The target is a DUF3783 domain-containing protein from Eubacteriales, possibly a single domain of it. Its binding site combines helical surfaces with a short strand and neighbouring loops. The binder is a nanobody, numbered sequentially along its chain. All structures and binding outcomes here are computed, not measured.

Target sequence: MKETILLYNLDSAAIRNKIKFLCIQGGIHIRVVEKNQYDVPIGTLAFGKKEDMELYLRSESSEEKPSFNDPMLVFAGFTGQKLDQFLNAMRKQKIPKINLKAMLTEHNVKWDSMTLHDELAREHEAMNKK

Starting binder: EVQLVESGGGLVQAGDSLRLSCTASGRTEDIWLTAWFRQAPGKEREFVSVIEIGSGSTDYADSVRGRFSISADSAKNTVYLQMNSLKPEDTAVYYCAVVRWSILGGYYDPSLYSHWGQGTQVTVSS

In silico complex, binder last:
Amino acid sequence: MKETILLYNLDSAAIRNKIKFLCIQGGIHIRVVEKNQYDVPIGTLAFGKKEDMELYLRSESSEEKPSFNDPMLVFAGFTGQKLDQFLNAMRKQKIPKINLKAMLTEHNVKWDSMTLHDELAREHEAMNKK
Amino acid sequence: EVQLVESGGGLVQAGDSLRLSCTASGRTEDIWLTAWFRQAPGKEREFVSVIEIGSGSTDYADSVRGRFSISADSAKNTVYLQMNSLKPEDTAVYYCAVVRWSILGGYYDPSLYSHWGQGTQVTVSS
């Protein structure tokens, strides 16, 4: 599967464009995740077909869904070495640190974005209390 | 860049204890997980233990649970592996590895770690 980055809540177009440029250079697929997609399993967001995502969205209520506003990156199909290289490239391009970063794994592939965000935010809060 | 240096390996007898150290230098901020893996001759690297630096949460491979203990000293940028009741099957090169991001349960997979030490030899004779 192609290395893919899921990008959440990064409001600066300049920063998004820097990340997209790095992805093009590295042959990395990038997908911006919209709030109405937060209940789609993250494995489906990363590697799923367009029709699978549309079917998922059509089955949803028009009611407001839970969401979050924190910037977040999910890295799918990366080795640790490749991910470290990408993060170093971001730092060299002066892209501000994005605190919430996670790899897609066999453990979390079926989680939705809300579940992953809540676990990741909880973990990050624990790191800051040290 | 992060550099990791393992130390504390050696030759011991079955039943003995050893303490391994993994000291990180360079860009050590934001280290999220530190794990120990080991590799016996002719075998693949296998997971031994992990610590999540912020929460202090730990996990162990079943083969070492109850005998090995992982801990961290953040002031020294050092993670320790206390190995008690050593057995000949514990003979291996022990490596530490780190990541700067969350894996959320995938930590037994060595391909997900970004930086590795050079290893320290542990030999347990019967």

At the start, the binder's CDR3 lies against target Gly80 to Leu87 and pairs backbones with the strand from Lys101 to Met103. CDR1 and CDR2 meet the target helix carrying Glu123.

## Mutant 1

The mutations are Arg27→Gln/Gly106→Thr. Binder Arg27 in CDR1 sits near the like-charged target Arg91, while Gly106 in CDR3 grazes target Thr105. Predicted affinity falls relative to the starting design.

Gln27 hydrogen-bonds to Arg91, and Thr106 rests against target Thr105 and His107, but binder Ser102 loses contact with target Ala102. A shift in CDR3 may outweigh the relieved repulsion.

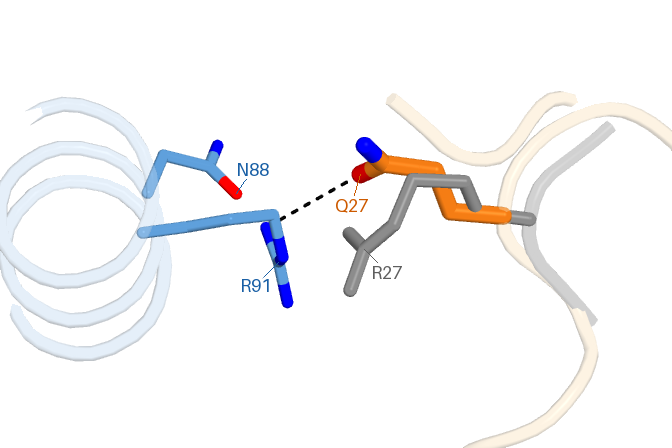
Arg27→Gln near target Asn88 and Arg91, with the old side chain gray, the new one orange and target residues blue. Throughout, dashed lines are the polar contacts of just the one model drawn; some don't hold up in repeat predictions, and the text doesn't count them.

## Mutant 2

Trp101→Gln/Ser114→Tyr changes two CDR3 residues. Trp101 covers target Gly80, Leu83, Asp84, Leu87, Lys101 and Met103; Ser114 lies against Gly80 and Asp84. This is likely a far poorer binder than the working design.

No reliable pose emerges. Polar glutamine may suit the largely hydrophobic patch badly, or tyrosine may crowd the helix.

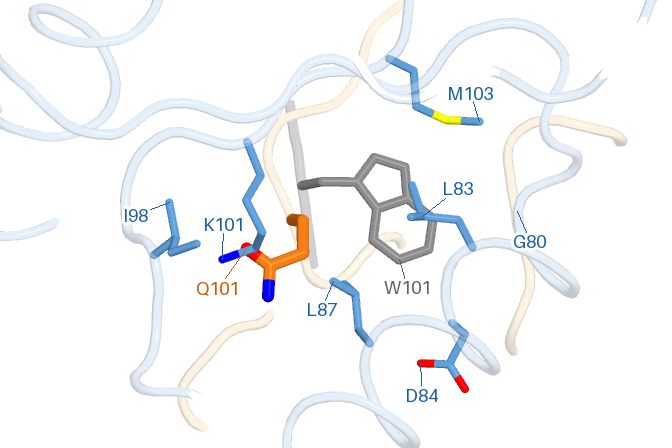
Trp101→Gln overlaid on the earlier pose, near target Leu83, Leu87 and Met103.

## Mutant 3

Leu112→Ile/Tyr113→Glu alters CDR3 where Leu112 contacts target Met103 and Tyr113 brushes target Gly80 and Gln81. The pair is predicted to weaken binding sharply.

The binder cannot be placed with confidence. Branching near the backbone at 112, or a charge replacing the ring at 113, could unsettle the loop.

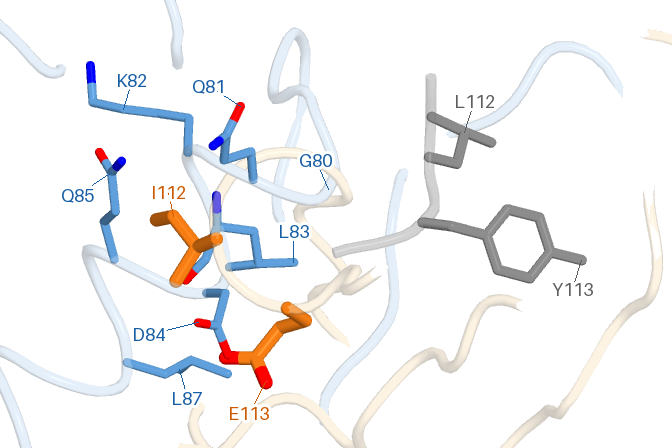
Leu112→Ile/Tyr113→Glu overlaid on the earlier pose, near target Gly80, Gln81 and Asp84.

## Mutant 4

Tyr113→Ile/Ser114→Asp replaces the binder residues beside target Gly80, Gln81 and Asp84. All told, this variant is expected to bind much more weakly.

Its pose is also uncertain. Asp114 would put a negative charge beside target Asp84, though losing the aromatic ring may matter too.

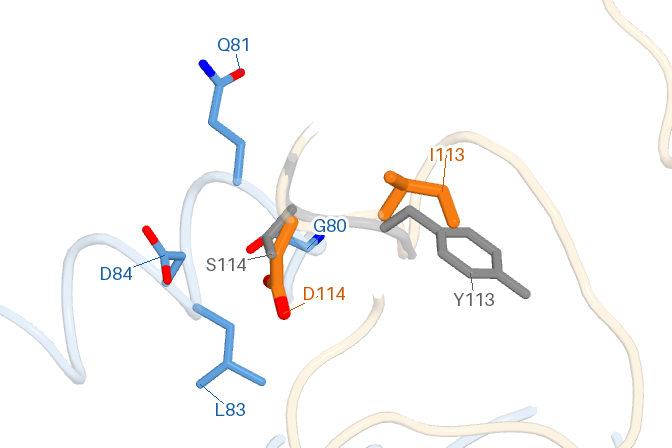
Tyr113→Ile/Ser114→Asp overlaid on the earlier pose, near target Gly80, Gln81 and Asp84.

## Mutant 5

Trp101→Ile shrinks the binder side chain covering the patch around target Leu83, Leu87 and Met103. With it, the binder appears in the model to bind more tightly, and this becomes the working design.

Ile101 contacts target Phe75, Leu83, Lys101, Ala102 and Met103. Binder Arg100 gains a salt bridge to target Asp84, while binder Asp30 loses one to Lys97. A compact hydrophobic side chain seems able to reach into the patch.

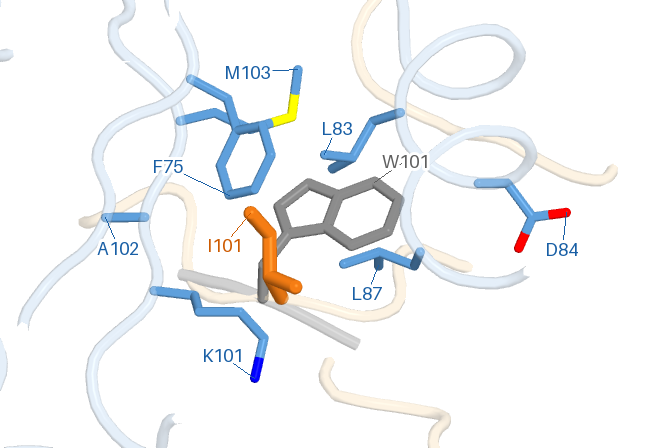
Trp101→Ile among target Phe75, Leu83, Lys101, Ala102 and Met103.

## Mutant 6

Glu52→Arg/Ile53→Leu is in CDR2. Glu52 lies against the like-charged target Glu123, and Ile53 has no lasting target contact. Predicted affinity improves, and both mutations are carried forward.

Arg52 forms a salt bridge with Glu123, while Leu53 only skims target Met127 and Lys130. Turning repulsion into attraction is the likely reason, although neither mutation is tested alone.

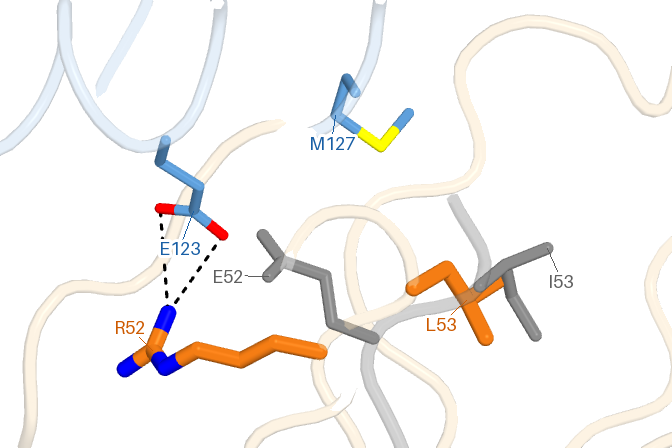
Glu52→Arg/Ile53→Leu beside target Glu123 and Met127.

## Mutant 7

Gly54→Glu adds a side chain where CDR2 lightly touches target Ala126, Met127 and Lys130. The mutant is likely on par with the working design and is not kept.

Glu54 leans on Met127 and makes a backbone hydrogen bond with Lys130. These contacts may be too peripheral to add much.

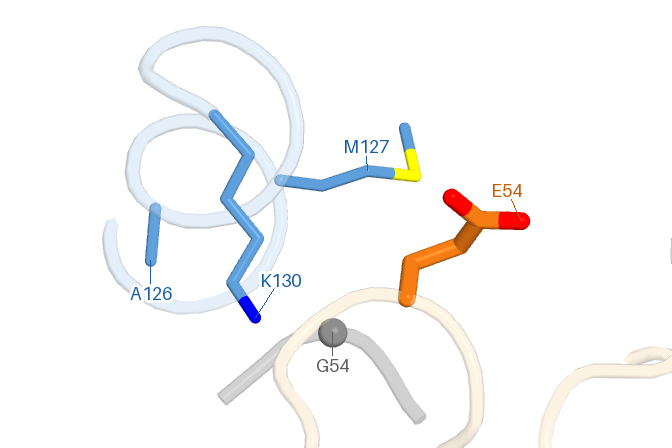
Gly54→Glu beside target Ala126, Met127 and Lys130.

## Mutant 8

Leu53→Arg/Gly54→Leu changes two binder residues that skim target Met127 and Lys130. The pair has no clear effect on predicted binding, so the working design stands.

Arg53 finds no stable partner, and Leu54 rests on Met127. Added bulk at this edge again seems tolerated but unrewarded.

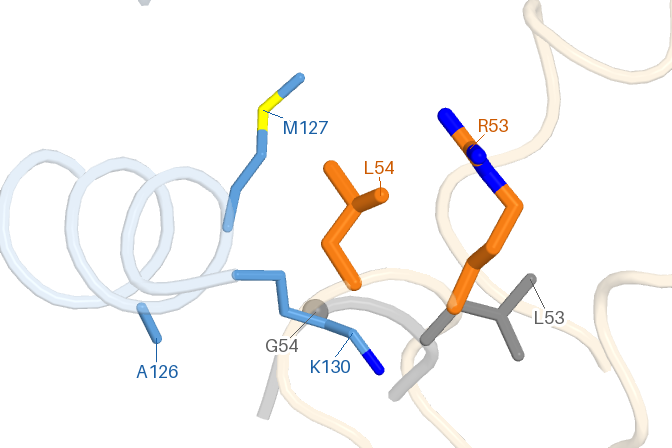
Leu53→Arg/Gly54→Leu near target Ala126, Met127 and Lys130.

## Mutant 9

Gly106→Thr now comes alone, at a CDR3 position grazing target Thr105 and His107. Overall, the variant is computed to bind more weakly.

Thr106 contacts target Thr105, but binder Gly105 loses its backbone hydrogen bond to that residue, while binder Leu104 gains one to target Asn108. Threonine's branching may restrict the turn, which could also account for mutant 1.

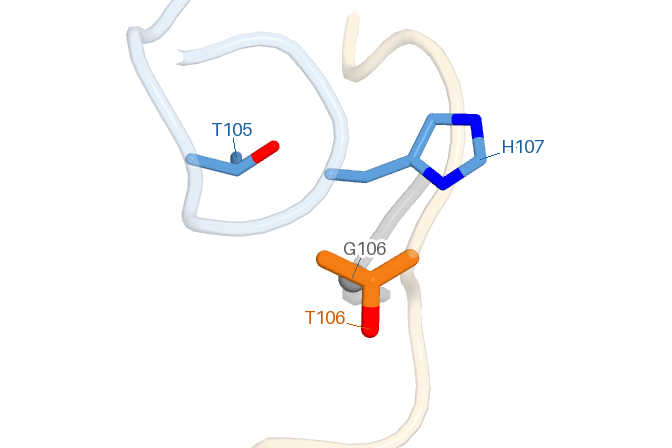
Gly106→Thr beside target Thr105 and His107.

## Mutant 10

Ile101→Trp/Tyr113→Phe restores the original tryptophan and removes a hydroxyl. Binder Ile101 contacts target Phe75, Leu83, Lys101 and Ala102; Tyr113 brushes Gly80 and Gln81. With this pair, the binder is predicted to bind more tightly, giving a new working design.

Trp101 regains its broad footprint, and Phe113 stays marginal. Binder Trp32 adds contact with target Leu120, binder Tyr107 meets target His107, and Leu104 gains the Asn108 hydrogen bond. Isoleucine was favored earlier, so the preference at 101 may depend on the new CDR2, or Phe113 may supply the gain.

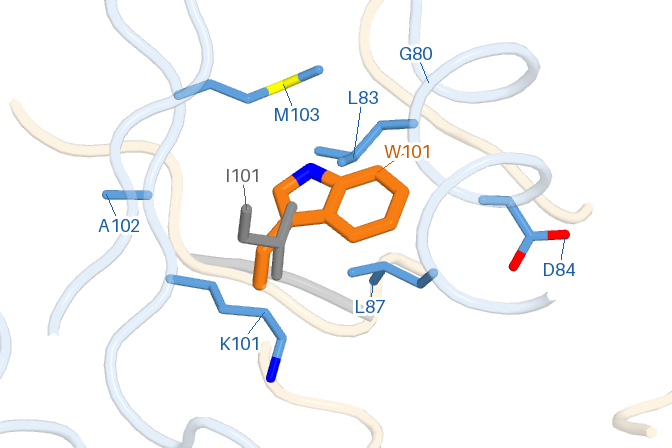
Ile101→Trp among target Leu83, Asp84, Leu87, Lys101 and Met103.

## Mutant 11

The mutations are Ser111→Gln/Phe113→Met. Binder Ser111 makes a backbone-to-backbone hydrogen bond with target Gly80, which Phe113 brushes along with Gln81. Predicted affinity diminishes.

Those local contacts survive, but binder Leu104 loses target Asn108 and Leu116, and binder Tyr107 leaves target His107. These positions may help shape the rest of CDR3.

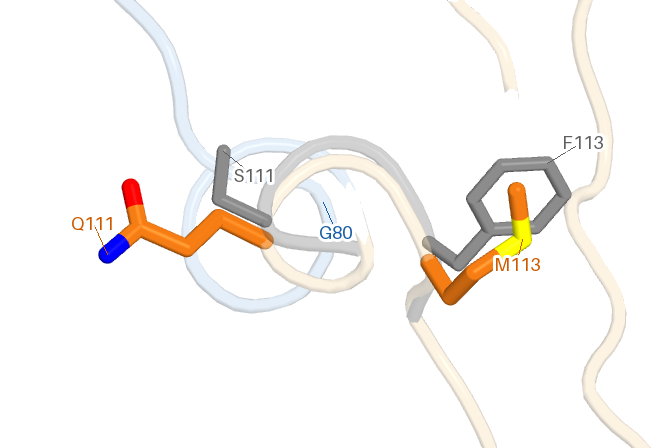
Ser111→Gln/Phe113→Met near target Gly80.

## Mutant 12

Gly54→Ser places a small polar group where the binder grazes target Ala126, Met127 and Lys130. The result is likely a poorer binder than the working design.

Ser54 contacts Ala126 and Met127, and binder Trp32 trades contact with target Leu120 for a hydrogen bond to Glu123. Larger residues were tolerated at 54 in an earlier design, so crowding is unlikely; the contacts offer no clear explanation.

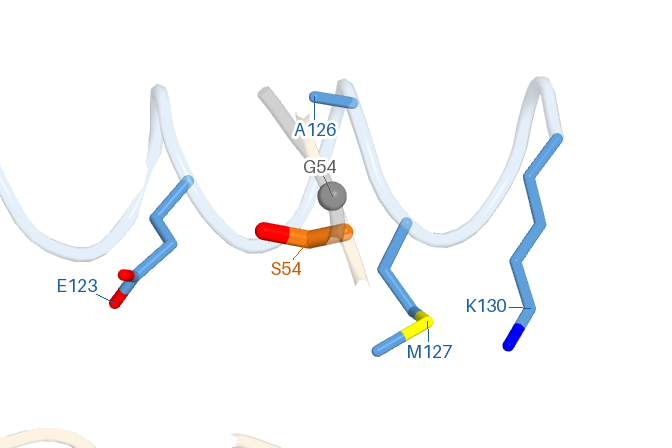
Gly54→Ser near target Glu123, Ala126, Met127 and Lys130.

## Mutant 13

Leu33→Asn/Gly106→Arg affects two faint contacts, Leu33 in CDR1 with target Glu123 and Gly106 with target His107. The pair greatly weakens predicted binding.

Asn33 has no persistent contact, Arg106 still only grazes His107, and binder Trp32 loses target Met127. Leu33 may support its neighbour Trp32, but the two mutations cannot be separated here.

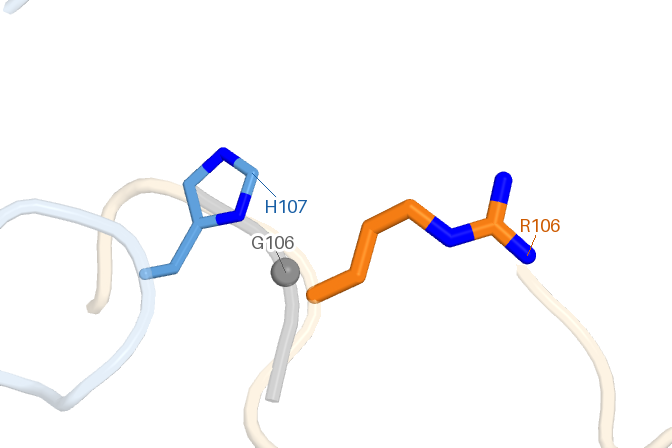
Gly106→Arg beside target His107.

## Mutant 14

Asp30→Glu/Ile103→Val makes two conservative changes. Binder Asp30 forms a salt bridge with target Lys97, and Ile103 skims target Met103 and Thr105. On balance, the variant is expected to bind more weakly.

Glu30 pairs with target Arg91 instead, and Val103 no longer reaches Met103. Either change could be responsible, and a new salt bridge from binder Arg100 to target Asp84 does not compensate.

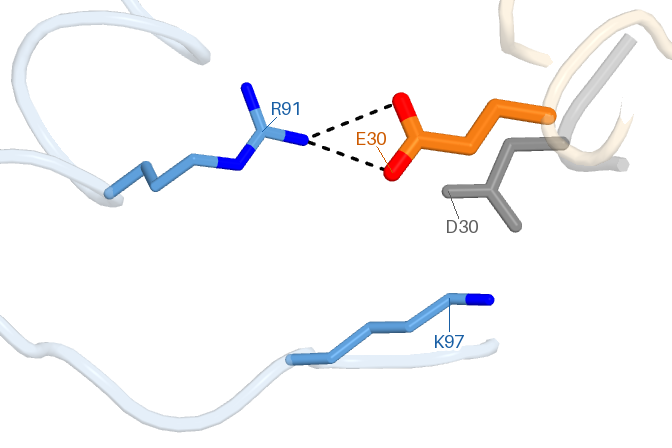
Asp30→Glu near target Arg91 and Lys97.

## Mutant 15

Ser111→Asn/Leu112→Ile alters the binder residues that hydrogen-bond to target Gly80 and contact target Met103, respectively. With these, the modelled binder appears to bind far less tightly.

Both contacts remain, yet binder Leu104 and Tyr107 lose the same partners as in mutant 11. Both mutants replace Ser111, and Ile112 also appeared in mutant 3, so either position may be important to the loop's shape.

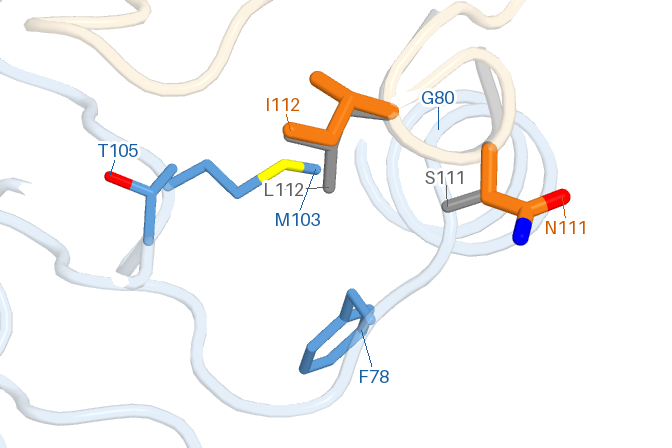
Ser111→Asn/Leu112→Ile near target Phe78, Gly80, Met103 and Thr105.

## Mutant 16

Gly105→Met/Gly106→Arg replaces two CDR3 glycines. Both graze target His107, and Gly105 also grazes target Trp111. Predicted affinity is retained, and the working design is unchanged.

Met105 rests on target Thr105, while Arg106 has no steady partner. Binder Ser55 takes over from Ser102 in hydrogen bonding to target Glu123, and Leu104 loses target Asn108 and Leu116. Gains and losses seem to cancel. Tolerance of Arg106 here points tentatively to Asn33 as the problem in mutant 13.

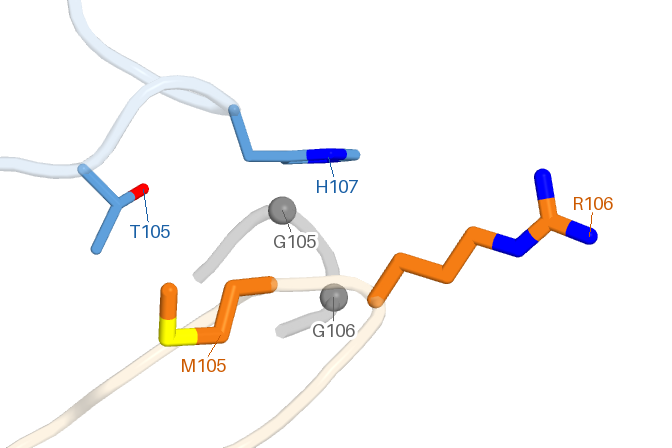
Gly105→Met/Gly106→Arg near target Thr105 and His107, with the old binder overlaid on the new pose.

## Mutant 17

Trp101→Pro/Ser102→Gly changes the centre of the interface. Binder Trp101 covers the hydrophobic patch, while Ser102 pairs backbones with target Lys101 and Met103 and hydrogen-bonds to Glu123. This is likely a much poorer binder.

Gly102 keeps the backbone pairing but loses Glu123, and Pro101 reaches only target Leu83, Lys101 and Ala102. Isoleucine was accepted at 101, so smaller size alone is an unlikely cause; proline's constrained backbone or the missing hydroxyl may contribute.

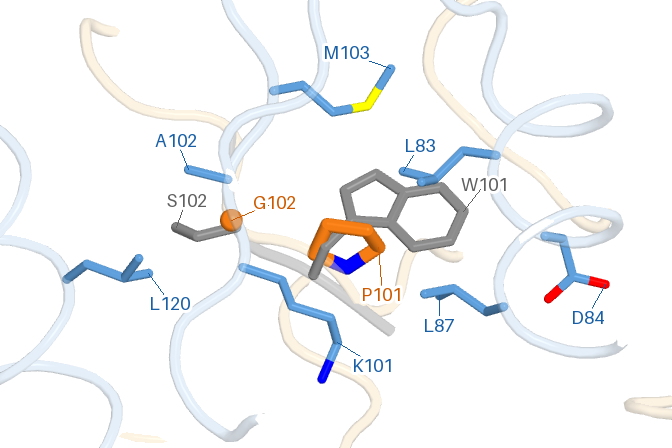
Trp101→Pro/Ser102→Gly among target Leu83, Lys101, Ala102, Met103 and Leu120.

## The resulting design

Mutant 10 is the best overall, differing from the start by Glu52→Arg/Ile53→Leu/Tyr113→Phe. It is predicted to bind far better than the starting design, with a confidently modelled interface.

Final binder: EVQLVESGGGLVQAGDSLRLSCTASGRTEDIWLTAWFRQAPGKEREFVSVIRLGSGSTDYADSVRGRFSISADSAKNTVYLQMNSLKPEDTAVYYCAVVRWSILGGYYDPSLFSHWGQGTQVTVSS

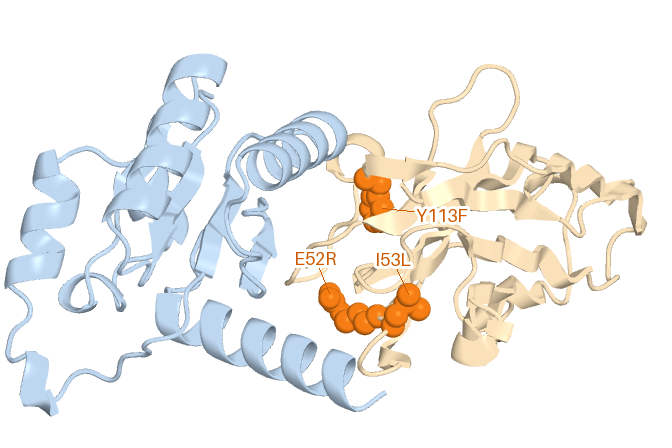
The final complex, with the target pale blue, the binder pale orange and side chains that differ from the start as orange spheres.

## What this target wants

The predictions favor a hydrophobic residue at binder position 101, tryptophan or isoleucine depending on context, over target Leu83 and Met103. Beside it, Ser102 pairs with the target strand. Around target Glu123, they favor a positive charge at 52, with Trp32 along the helix and Leu33 retained. Leu104 supplies hydrophobic contact with target Trp111, Leu116 and Leu120, and Asp30 pairs with target Lys97.

They also favor keeping binder Ser111, Leu112 and Ser114, with an aromatic ring at 113, although this evidence comes from paired mutations. Changes to avoid include threonine at 106, serine at 54, pairs placing glutamine or proline at 101, and probably acidic residues facing target Asp84 or Glu123. Extra contacts at the rim bring no predicted gain on their own.